# Substitutions in a minibinder against a Listeria grayi MerR regulator

The target was a MerR family transcriptional regulator from Listeria grayi.

Target sequence: MYTIKEAAEKEGLSTYALRFYHDKGLLPAVQRDANNNRVFTEKDLISIHFVKCLRNSGMPLKQIKHYMTLVVDGDKTIAERLELLKETREFVLDQQKKIAEELKTLERKITNYEHTLVSNGDTSCK

Starting binder sequence: DLPSISPEAVEVVRGLVRHLSREELREIADAFRRVAEEGYDDSDEDATAMSSFVFAKAEEYDVDEDEVFDFFVQGTAAEIARFFSEAYRAR

The two are predicted to dock like this:
Amino acid sequence: MYTIKEAAEKEGLSTYALRFYHDKGLLPAVQRDANNNRVFTEKDLISIHFVKCLRNSGMPLKQIKHYMTLVVDGDKTIAERLELLKETREFVLDQQKKIAEELKTLERKITNYEHTLVSNGDTSCK
Amino acid sequence: DLPSISPEAVEVVRGLVRHLSREELREIADAFRRVAEEGYDDSDEDATAMSSFVFAKAEEYDVDEDEVFDFFVQGTAAEIARFFSEAYRAR
Repeated sequence: MYTIKEAAEKEGLSTYALRFYHDKGLLPAVQRDANNNRVFTEKDLISIHFVKCLRNSGMPLKQIKHYMTLVVDGDKTIAERLELLKETREFVLDQQKKIAEELKTLERKITNYEHTLVSNGDTSCK
Repeated sequence: DLPSISPEAVEVVRGLVRHLSREELREIADAFRRVAEEGYDDSDEDATAMSSFVFAKAEEYDVDEDEVFDFFVQGTAAEIARFFSEAYRAR
């Protein structure tokens, strides 16, 4: 069991940011102790990491909240959860393809400049 | 200037700032400055209240709430305080 301070440290978040994750309904399994303090399990830490991944992959917050609600509902929702992740995967793959094309263009320019510098180095150099 | 926060999130929140009063900007900056200076326990409720206020404004003016979320989650308290302090002074 972890305090919010310990959980935030382990996940590389500020403590107020982790409170915000919970308050926005993105961590529905997180419980409170008798003193009303948030208590995080190992499973909750895995969930925090995964929610960070989903948001970084471009999944809208409302969709992440829905996905996490389905997780709490258990194995009966696995098919629906799978479809949501497949949609996100396709979006990420499209972005990866665009980035790869941009990199290819950049590499070509770098190669051209390297060739120019070698050619100019054989005769003169700035 | 704000290395922890994505440029998209910064731009969205900069647009939202136009809908905030000068006093609201100062209050947000002060709340996050206290978190940056004093740490988590004494100031977190104020900072949470201020970010919740900004979310309400984002909804009111139909601003991308996902980017507003990213701004407050990605940013350190010092970065957030600096951003709103600069907006306050520009007013």

All structures and binding effects described here were predicted by computation, and none was measured in an experiment.

## Variant 1: A9S and D44A

Binder Ala9, in helix 1, had no stable target contact, while Asp44, in helix 3, grazed target Arg19. Predicted affinity was essentially unchanged, and the starting design remained the current lead. Ser9 made no lasting contact either, Ala44 rested against target Thr15 and Tyr16, and binder Asp41 gained a salt bridge to target Arg19, perhaps offsetting the removed charge.

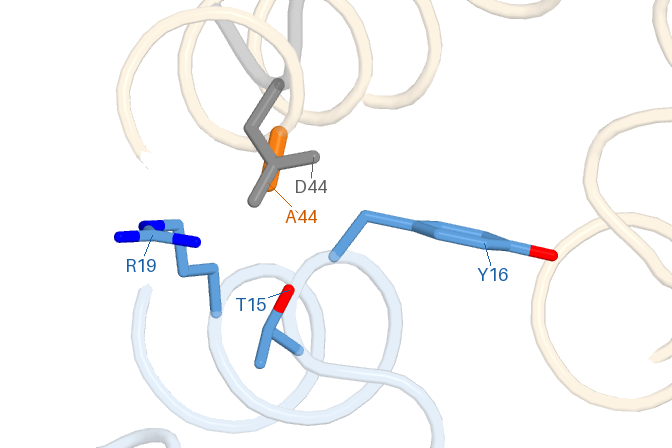
D44A, with the old side chain in gray, the new one in orange, and target Thr15, Tyr16 and Arg19 in blue. Throughout, dashed lines are the polar contacts of just the one model drawn; the description keeps to bonds found in a majority of the models.

## Variant 2: F69V and I80W

Binder Phe69, in helix 4, lay against target Phe20, Tyr21, Lys24, Leu26 and Leu61, and Ile80, in helix 5, against target Tyr16. The variant scored far below the current lead. No reliable binding pose emerged, so contacts could not explain the drop. The bulky tryptophan may have crowded Tyr16, but neither substitution was tested alone.

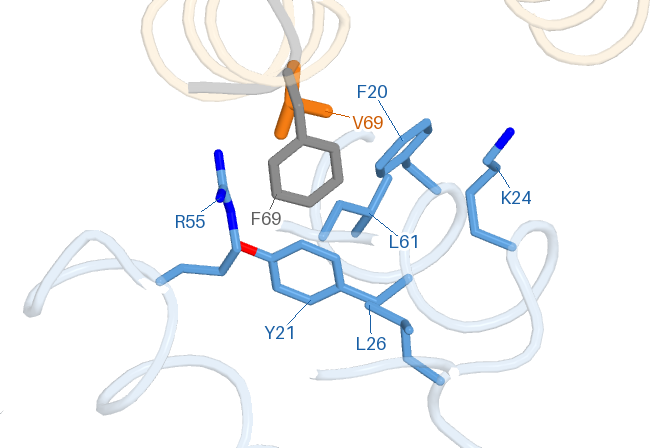
F69V with target Phe20, Tyr21, Lys24, Leu26, Arg55 and Leu61.

## Variant 3: S51A and D66E

Binder Ser51, in helix 3, touched target Phe20. Asp66, in binder helix 4, formed a salt bridge with target Arg55, lay against Pro60 and Leu61, and hydrogen-bonded to the Leu61 backbone. Predicted affinity fell. Both new residues preserved these contacts, and Glu66 added a backbone hydrogen bond to Arg55, leaving the loss without an obvious cause. The longer glutamate possibly fitted with more strain.

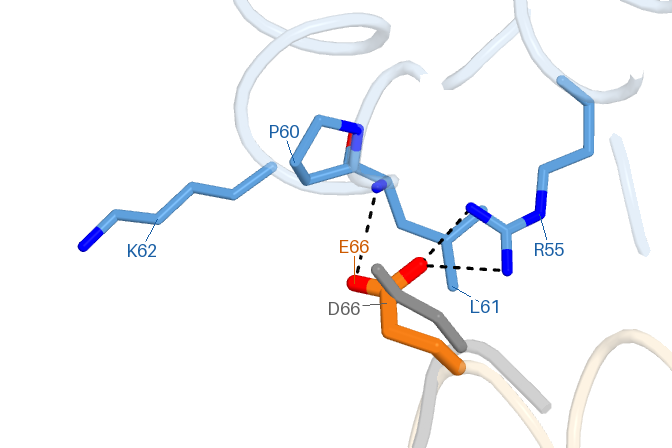
D66E beside target Arg55, Pro60, Leu61 and Lys62.

## Variant 4: S51V and G75Y

Binder Ser51 sat against target Phe20, and Gly75, in a binder loop, hydrogen-bonded through its backbone to target Tyr16. The pair was predicted to be harmless but was not carried forward. Val51 still met Phe20, and Tyr75 kept the backbone bond without engaging its ring, which probably explained why little changed.

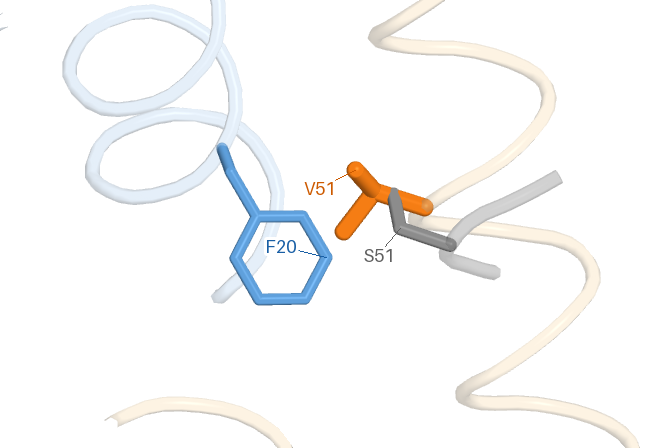
S51V next to target Phe20.

## Variant 5: A9S and S51M

Binder Ala9 lacked a regular partner on the target, and Ser51 contacted only target Phe20. Predicted affinity rose, and this variant became the current lead, with both substitutions carried forward.

Met51 reached target Tyr16 as well as Phe20. Binder Ala47 also gained contact with Tyr16, and binder Phe55 with target Lys24 and Leu61, although binder Asp66 and Phe69 each lost some packing. Ser9 still had no partner and had appeared in neutral variant 1, so methionine was the likelier contributor. Its long, flexible, nonpolar side chain can mold itself to aromatic rings.

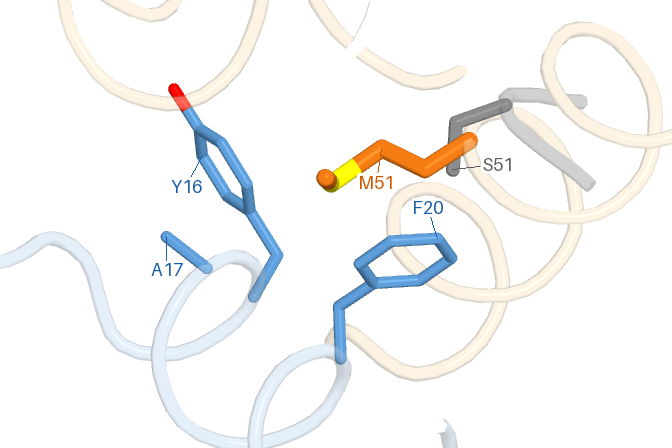
S51M with target Tyr16, Ala17 and Phe20.

## Variant 6: S43A and T48A

In binder helix 3, Ser43 made no persistent contact and Thr48 leaned on target Arg19. The variant scored level with the current lead and was set aside. Ala43 stayed unengaged, while Ala48 touched target Tyr16 and Arg19, suggesting that neither hydroxyl group was essential here.

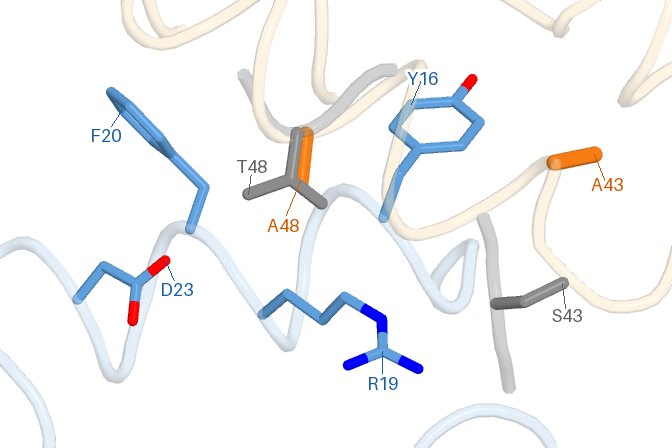
T48A and S43A with target Tyr16, Arg19, Phe20 and Asp23.

## Variant 7: A47L and M51V

Binder Ala47 and Met51, both in helix 3, met target Tyr16, and Met51 also covered target Phe20. Together the substitutions were predicted to be harmful. Leu47 only brushed Tyr16 despite its size, and Val51 retained Phe20 alone. As in variant 4, valine seemed too short to span both rings, though leucine may also have fitted poorly.

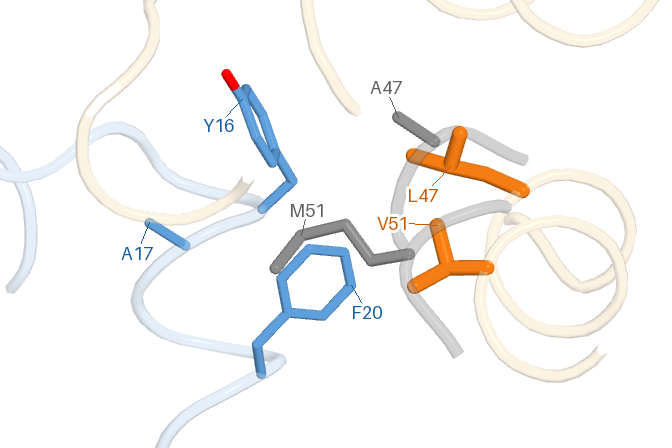
M51V and A47L with target Tyr16, Ala17 and Phe20.

## Variant 8: V35A and E65D

Binder Val35, in helix 2, rested on target Tyr16, whereas Glu65, in helix 4, had no consistent partner. This variant scored below the current lead. Ala35 still touched Tyr16, and Asp65 skimmed target Leu61. Thinner nonpolar cover over the tyrosine was a possible cause, but the contacts did not settle it.

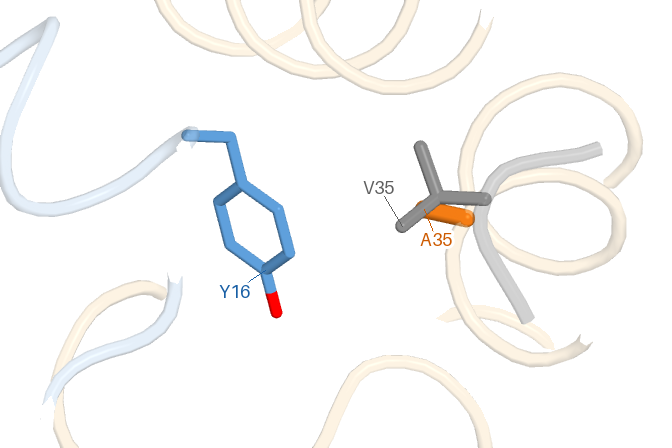
V35A beside target Tyr16.

## Variant 9: Y40A and D70L

In the current lead, loop residue Tyr40 lay against target Lys5 and Thr15, and Asp70, in helix 4, formed a salt bridge with target Arg55. Predicted affinity fell sharply. Ala40 lost hold of the target, and Leu70 only grazed Arg55. Binder Phe55 also left target Lys24 and Leu61. Losing the ring, the charge pair or both could account for the result.

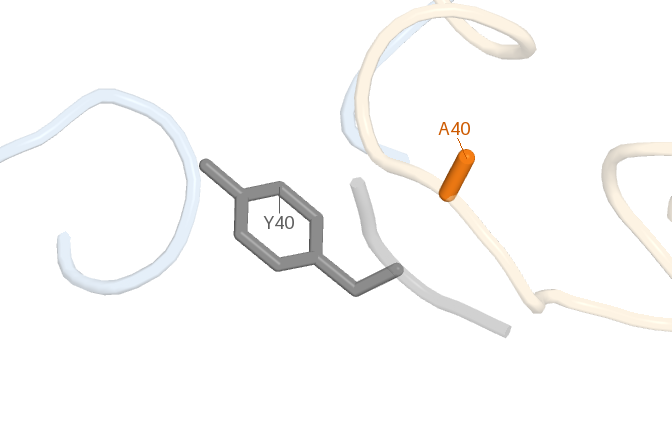
Y40A, with the old binder overlaid on the new pose and no target residue near enough to draw.

## Variant 10: D66H and D70Y

Binder Asp66 contacted target Arg55, Pro60 and the Leu61 backbone, while binder Asp70 paired with Arg55. The combination was predicted to be very harmful. His66 bonded to the backbone of target Gly58 instead, and Tyr70 made only glancing contact with target Arg55 and Asn56. Removing both carboxylates probably left the positive arginine without a suitable partner.

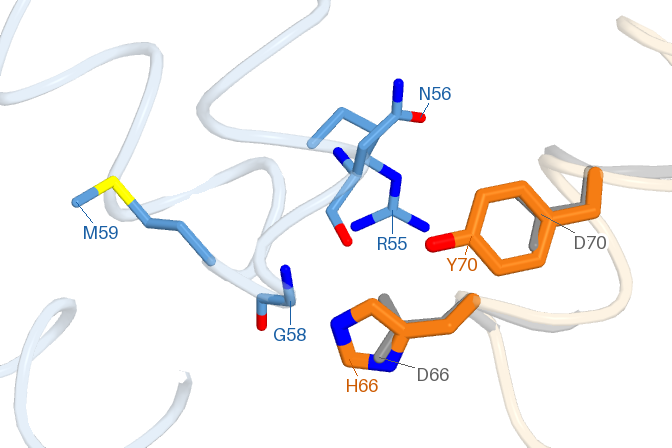
D66H and D70Y with target Arg55, Asn56, Gly58 and Met59, the old binder overlaid on the new pose.

## Variant 11: Y40V and F69Y

Binder Tyr40 touched target Lys5 and Thr15, and binder Phe69 sat among target Phe20, Tyr21, Leu26, Arg55 and Leu61. Predicted affinity fell. Val40 made no stable contact, while Tyr69 gained a hydrogen bond to Tyr21 but lost Leu26. That bond may not have repaid the lost packing or the cost of burying a hydroxyl group.

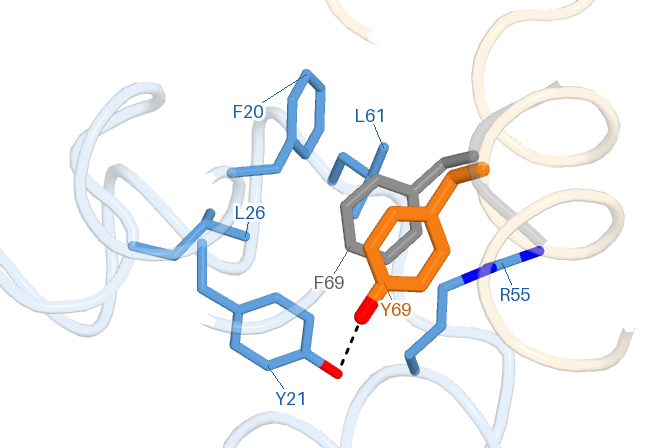
F69Y among target Phe20, Tyr21, Leu26, Arg55 and Leu61.

## Variant 12: F32H and D70K

Binder Phe32, in helix 2, pressed against target Tyr16, and binder Asp70 paired with target Arg55. The variant scored far below the current lead, and its pose was too uncertain to interpret. Lysine would be expected to repel Arg55, although the more polar histidine may also have made a poorer neighbor for Tyr16.

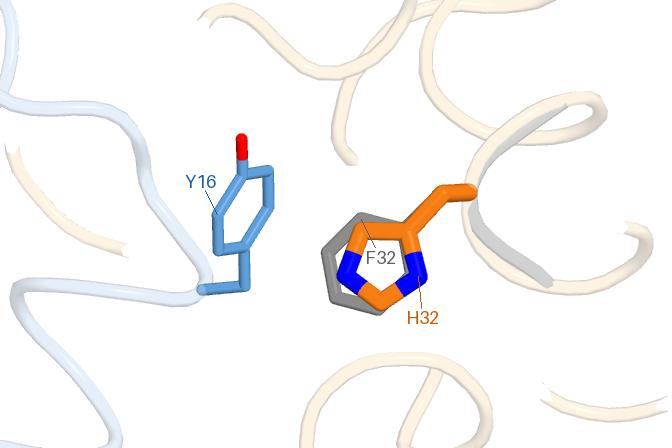
F32H near target Tyr16, with the variant overlaid on the earlier design's pose.

## Variant 13: V35P and D44F

Binder Val35 contacted target Tyr16, and binder Asp44 touched and hydrogen-bonded to target Thr15. A large fall in predicted affinity followed. Pro35 disengaged, Phe44 settled against Tyr16, and binder Ala47 lost contact with that ring. Proline may have distorted helix 2, since it cannot donate a backbone hydrogen bond, and phenylalanine could not replace the bond to Thr15.

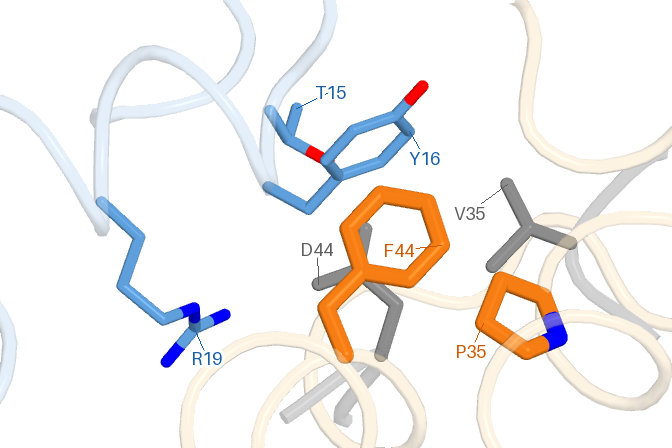
D44F and V35P with target Thr15, Tyr16 and Arg19.

## Variant 14: D44A and T48A

Binder Asp44 bonded to target Thr15, while binder Thr48 lay along target Arg19. The double substitution was predicted to be harmful. Ala44 only skimmed target Thr15, Tyr16 and Arg19, and Ala48 behaved as in neutral variant 6. This pointed toward the lost Thr15 hydrogen bond. D44A had been tolerated in the starting design, where Asp44 did not yet make that bond.

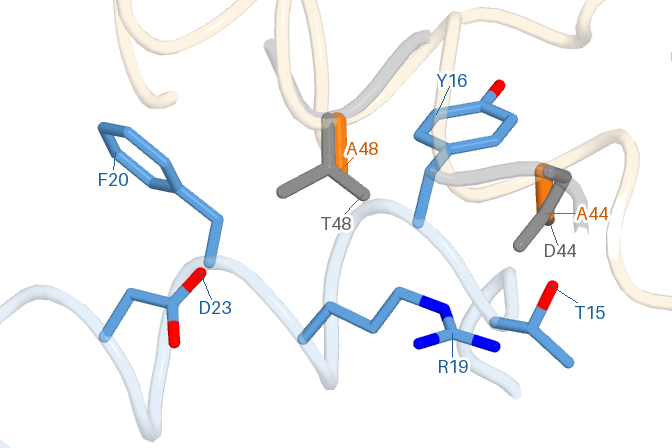
T48A and D44A with target Thr15, Tyr16, Arg19, Phe20 and Asp23.

## Variant 15: D44S and D70R

These substitutions replaced the binder aspartates that engaged target Thr15 and Arg55, respectively. Predicted affinity fell steeply, and the complex could not be modeled with confidence. As with lysine, a positive charge at binder position 70 plausibly repelled Arg55, though serine's share of the loss remained unknown.

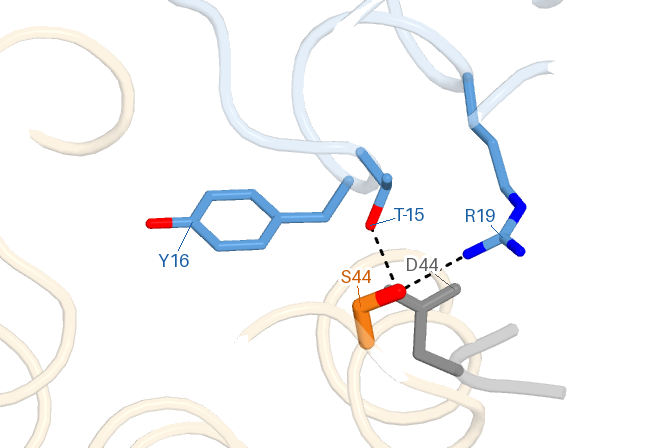
D44S beside target Thr15, Tyr16 and Arg19.

## Variant 16: D42W and D66Y

Binder Asp42, in helix 3, had no lasting contact, whereas Asp66 met target Arg55, Pro60 and the Leu61 backbone. The result scored far below the current lead. The binder shifted, placing Trp42 against target Tyr16 and Phe20, with a backbone bond to Arg19. Binder Tyr66 touched target Leu61 and Lys62. The new aromatic contacts apparently could not make up for the aspartate's polar anchoring and the packing lost by binder Ala47 and Phe55.

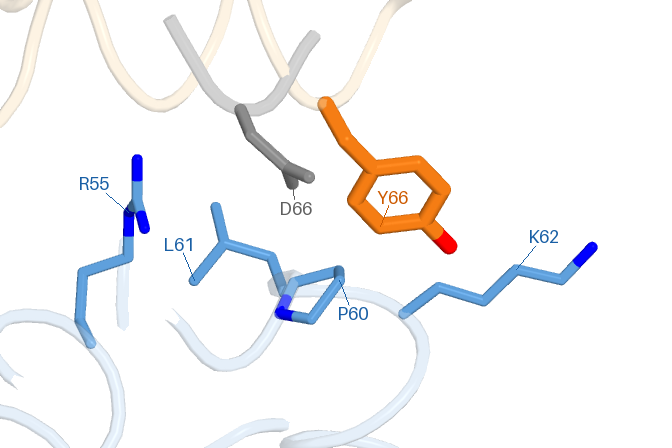
D66Y with target Arg55, Pro60, Leu61 and Lys62.

## Variant 17: A47K and A77V

Binder Ala47 nestled against target Tyr16, to which Ala77, in binder helix 5, made a backbone hydrogen bond. The pair was predicted to be strongly harmful. Lys47 found no stable partner, Val77 traded the bond for packing on Tyr16, and binder Val35 lost that ring. Space around the tyrosine may have been too tight for one or both larger residues.

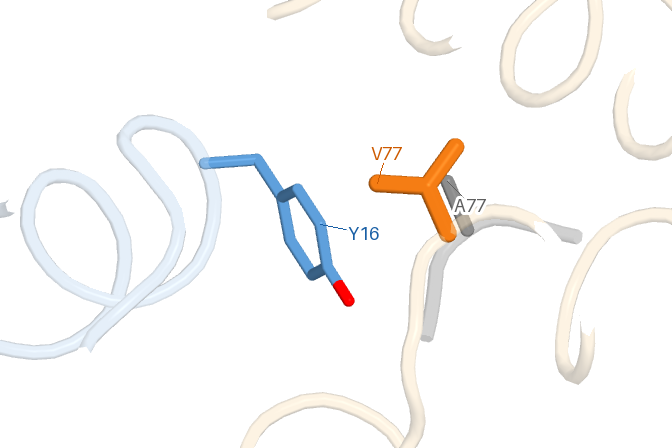
A77V next to target Tyr16.

## Variant 18: V35R and V73L

Binder Val35 lay on target Tyr16, and Val73, in binder helix 4, lightly touched target Leu13, Ala17 and Tyr21. Predicted affinity fell a long way, with no dependable pose to show why. A long, charged arginine may have disrupted the nonpolar surroundings of Tyr16, or leucine may have crowded its own site.

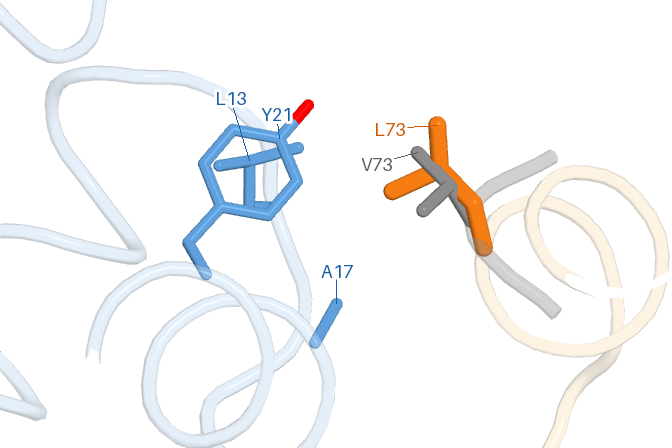
V73L with target Leu13, Ala17 and Tyr21.

## Variant 19: E45D and F69A

Binder Glu45, in helix 3, grazed target Arg19, while binder Phe69 contacted target Phe20, Tyr21, Leu26, Arg55 and Leu61. The variant scored above the current lead and replaced it.

Asp45 formed a salt bridge with Arg19, Ala69 only brushed Phe20 and Leu61, and binder Glu65 gained a salt bridge to target Lys62. The shorter acid may have placed its charge better, and removing the ring may have let helix 4 settle differently. Neither substitution could be credited alone, but the well-connected phenylalanine appeared dispensable in this combination.

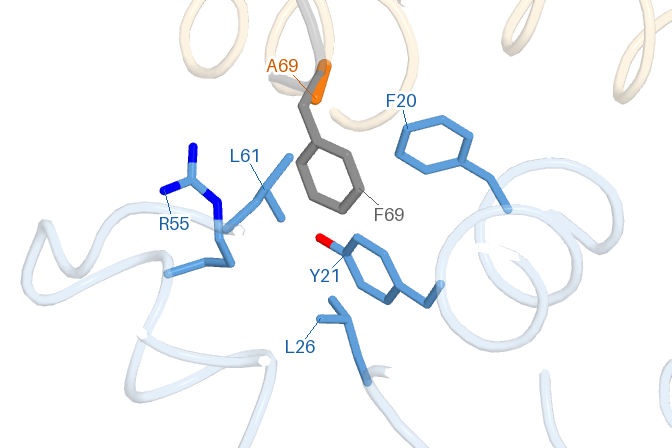
F69A with target Phe20, Tyr21, Leu26, Arg55 and Leu61.

## The design with A9S, E45D, S51M and F69A

Variant 19 was the best design overall, scoring far above the starting design with a confidently predicted interface.

Final binder sequence: DLPSISPESVEVVRGLVRHLSREELREIADAFRRVAEEGYDDSDDDATAMMSFVFAKAEEYDVDEDEVADFFVQGTAAEIARFFSEAYRAR

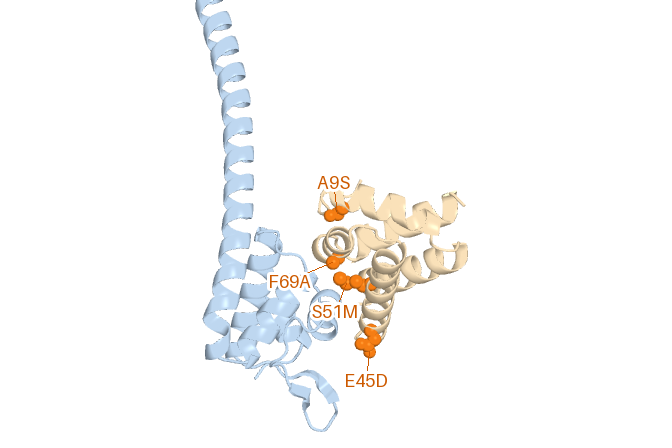
The whole final complex, with the target in pale blue, the binder in pale orange, and side chains that differ from the start as orange spheres.

## What the predictions favored

The predictions favored nonpolar cover for the target's aromatic residues. Binder Phe32, Val35, Ala47 and Ile80 surrounded target Tyr16, binder Met51 and Phe55 covered target Phe20, and binder Val73 met target Tyr21. Designs fared best with methionine at position 51 and alanine at 47 and 77, while position 69 did not require a ring.

Around that patch, they favored acidic side chains, chiefly aspartate. Binder Asp66 and Asp70 held target Arg55, with Asp66 also bonding to the target's Leu61 backbone. Binder Asp44 and Asp45 paired with target Arg19, and binder Asp41 and Glu65 with target Lys5 and Lys62, respectively.

Because substitutions came in pairs, the warnings were inferences. The predictions argued against removing or reversing the charge at binder position 70, placing rings at 66, putting proline or arginine at 35, shrinking Tyr40, or enlarging the alanines beside target Tyr16.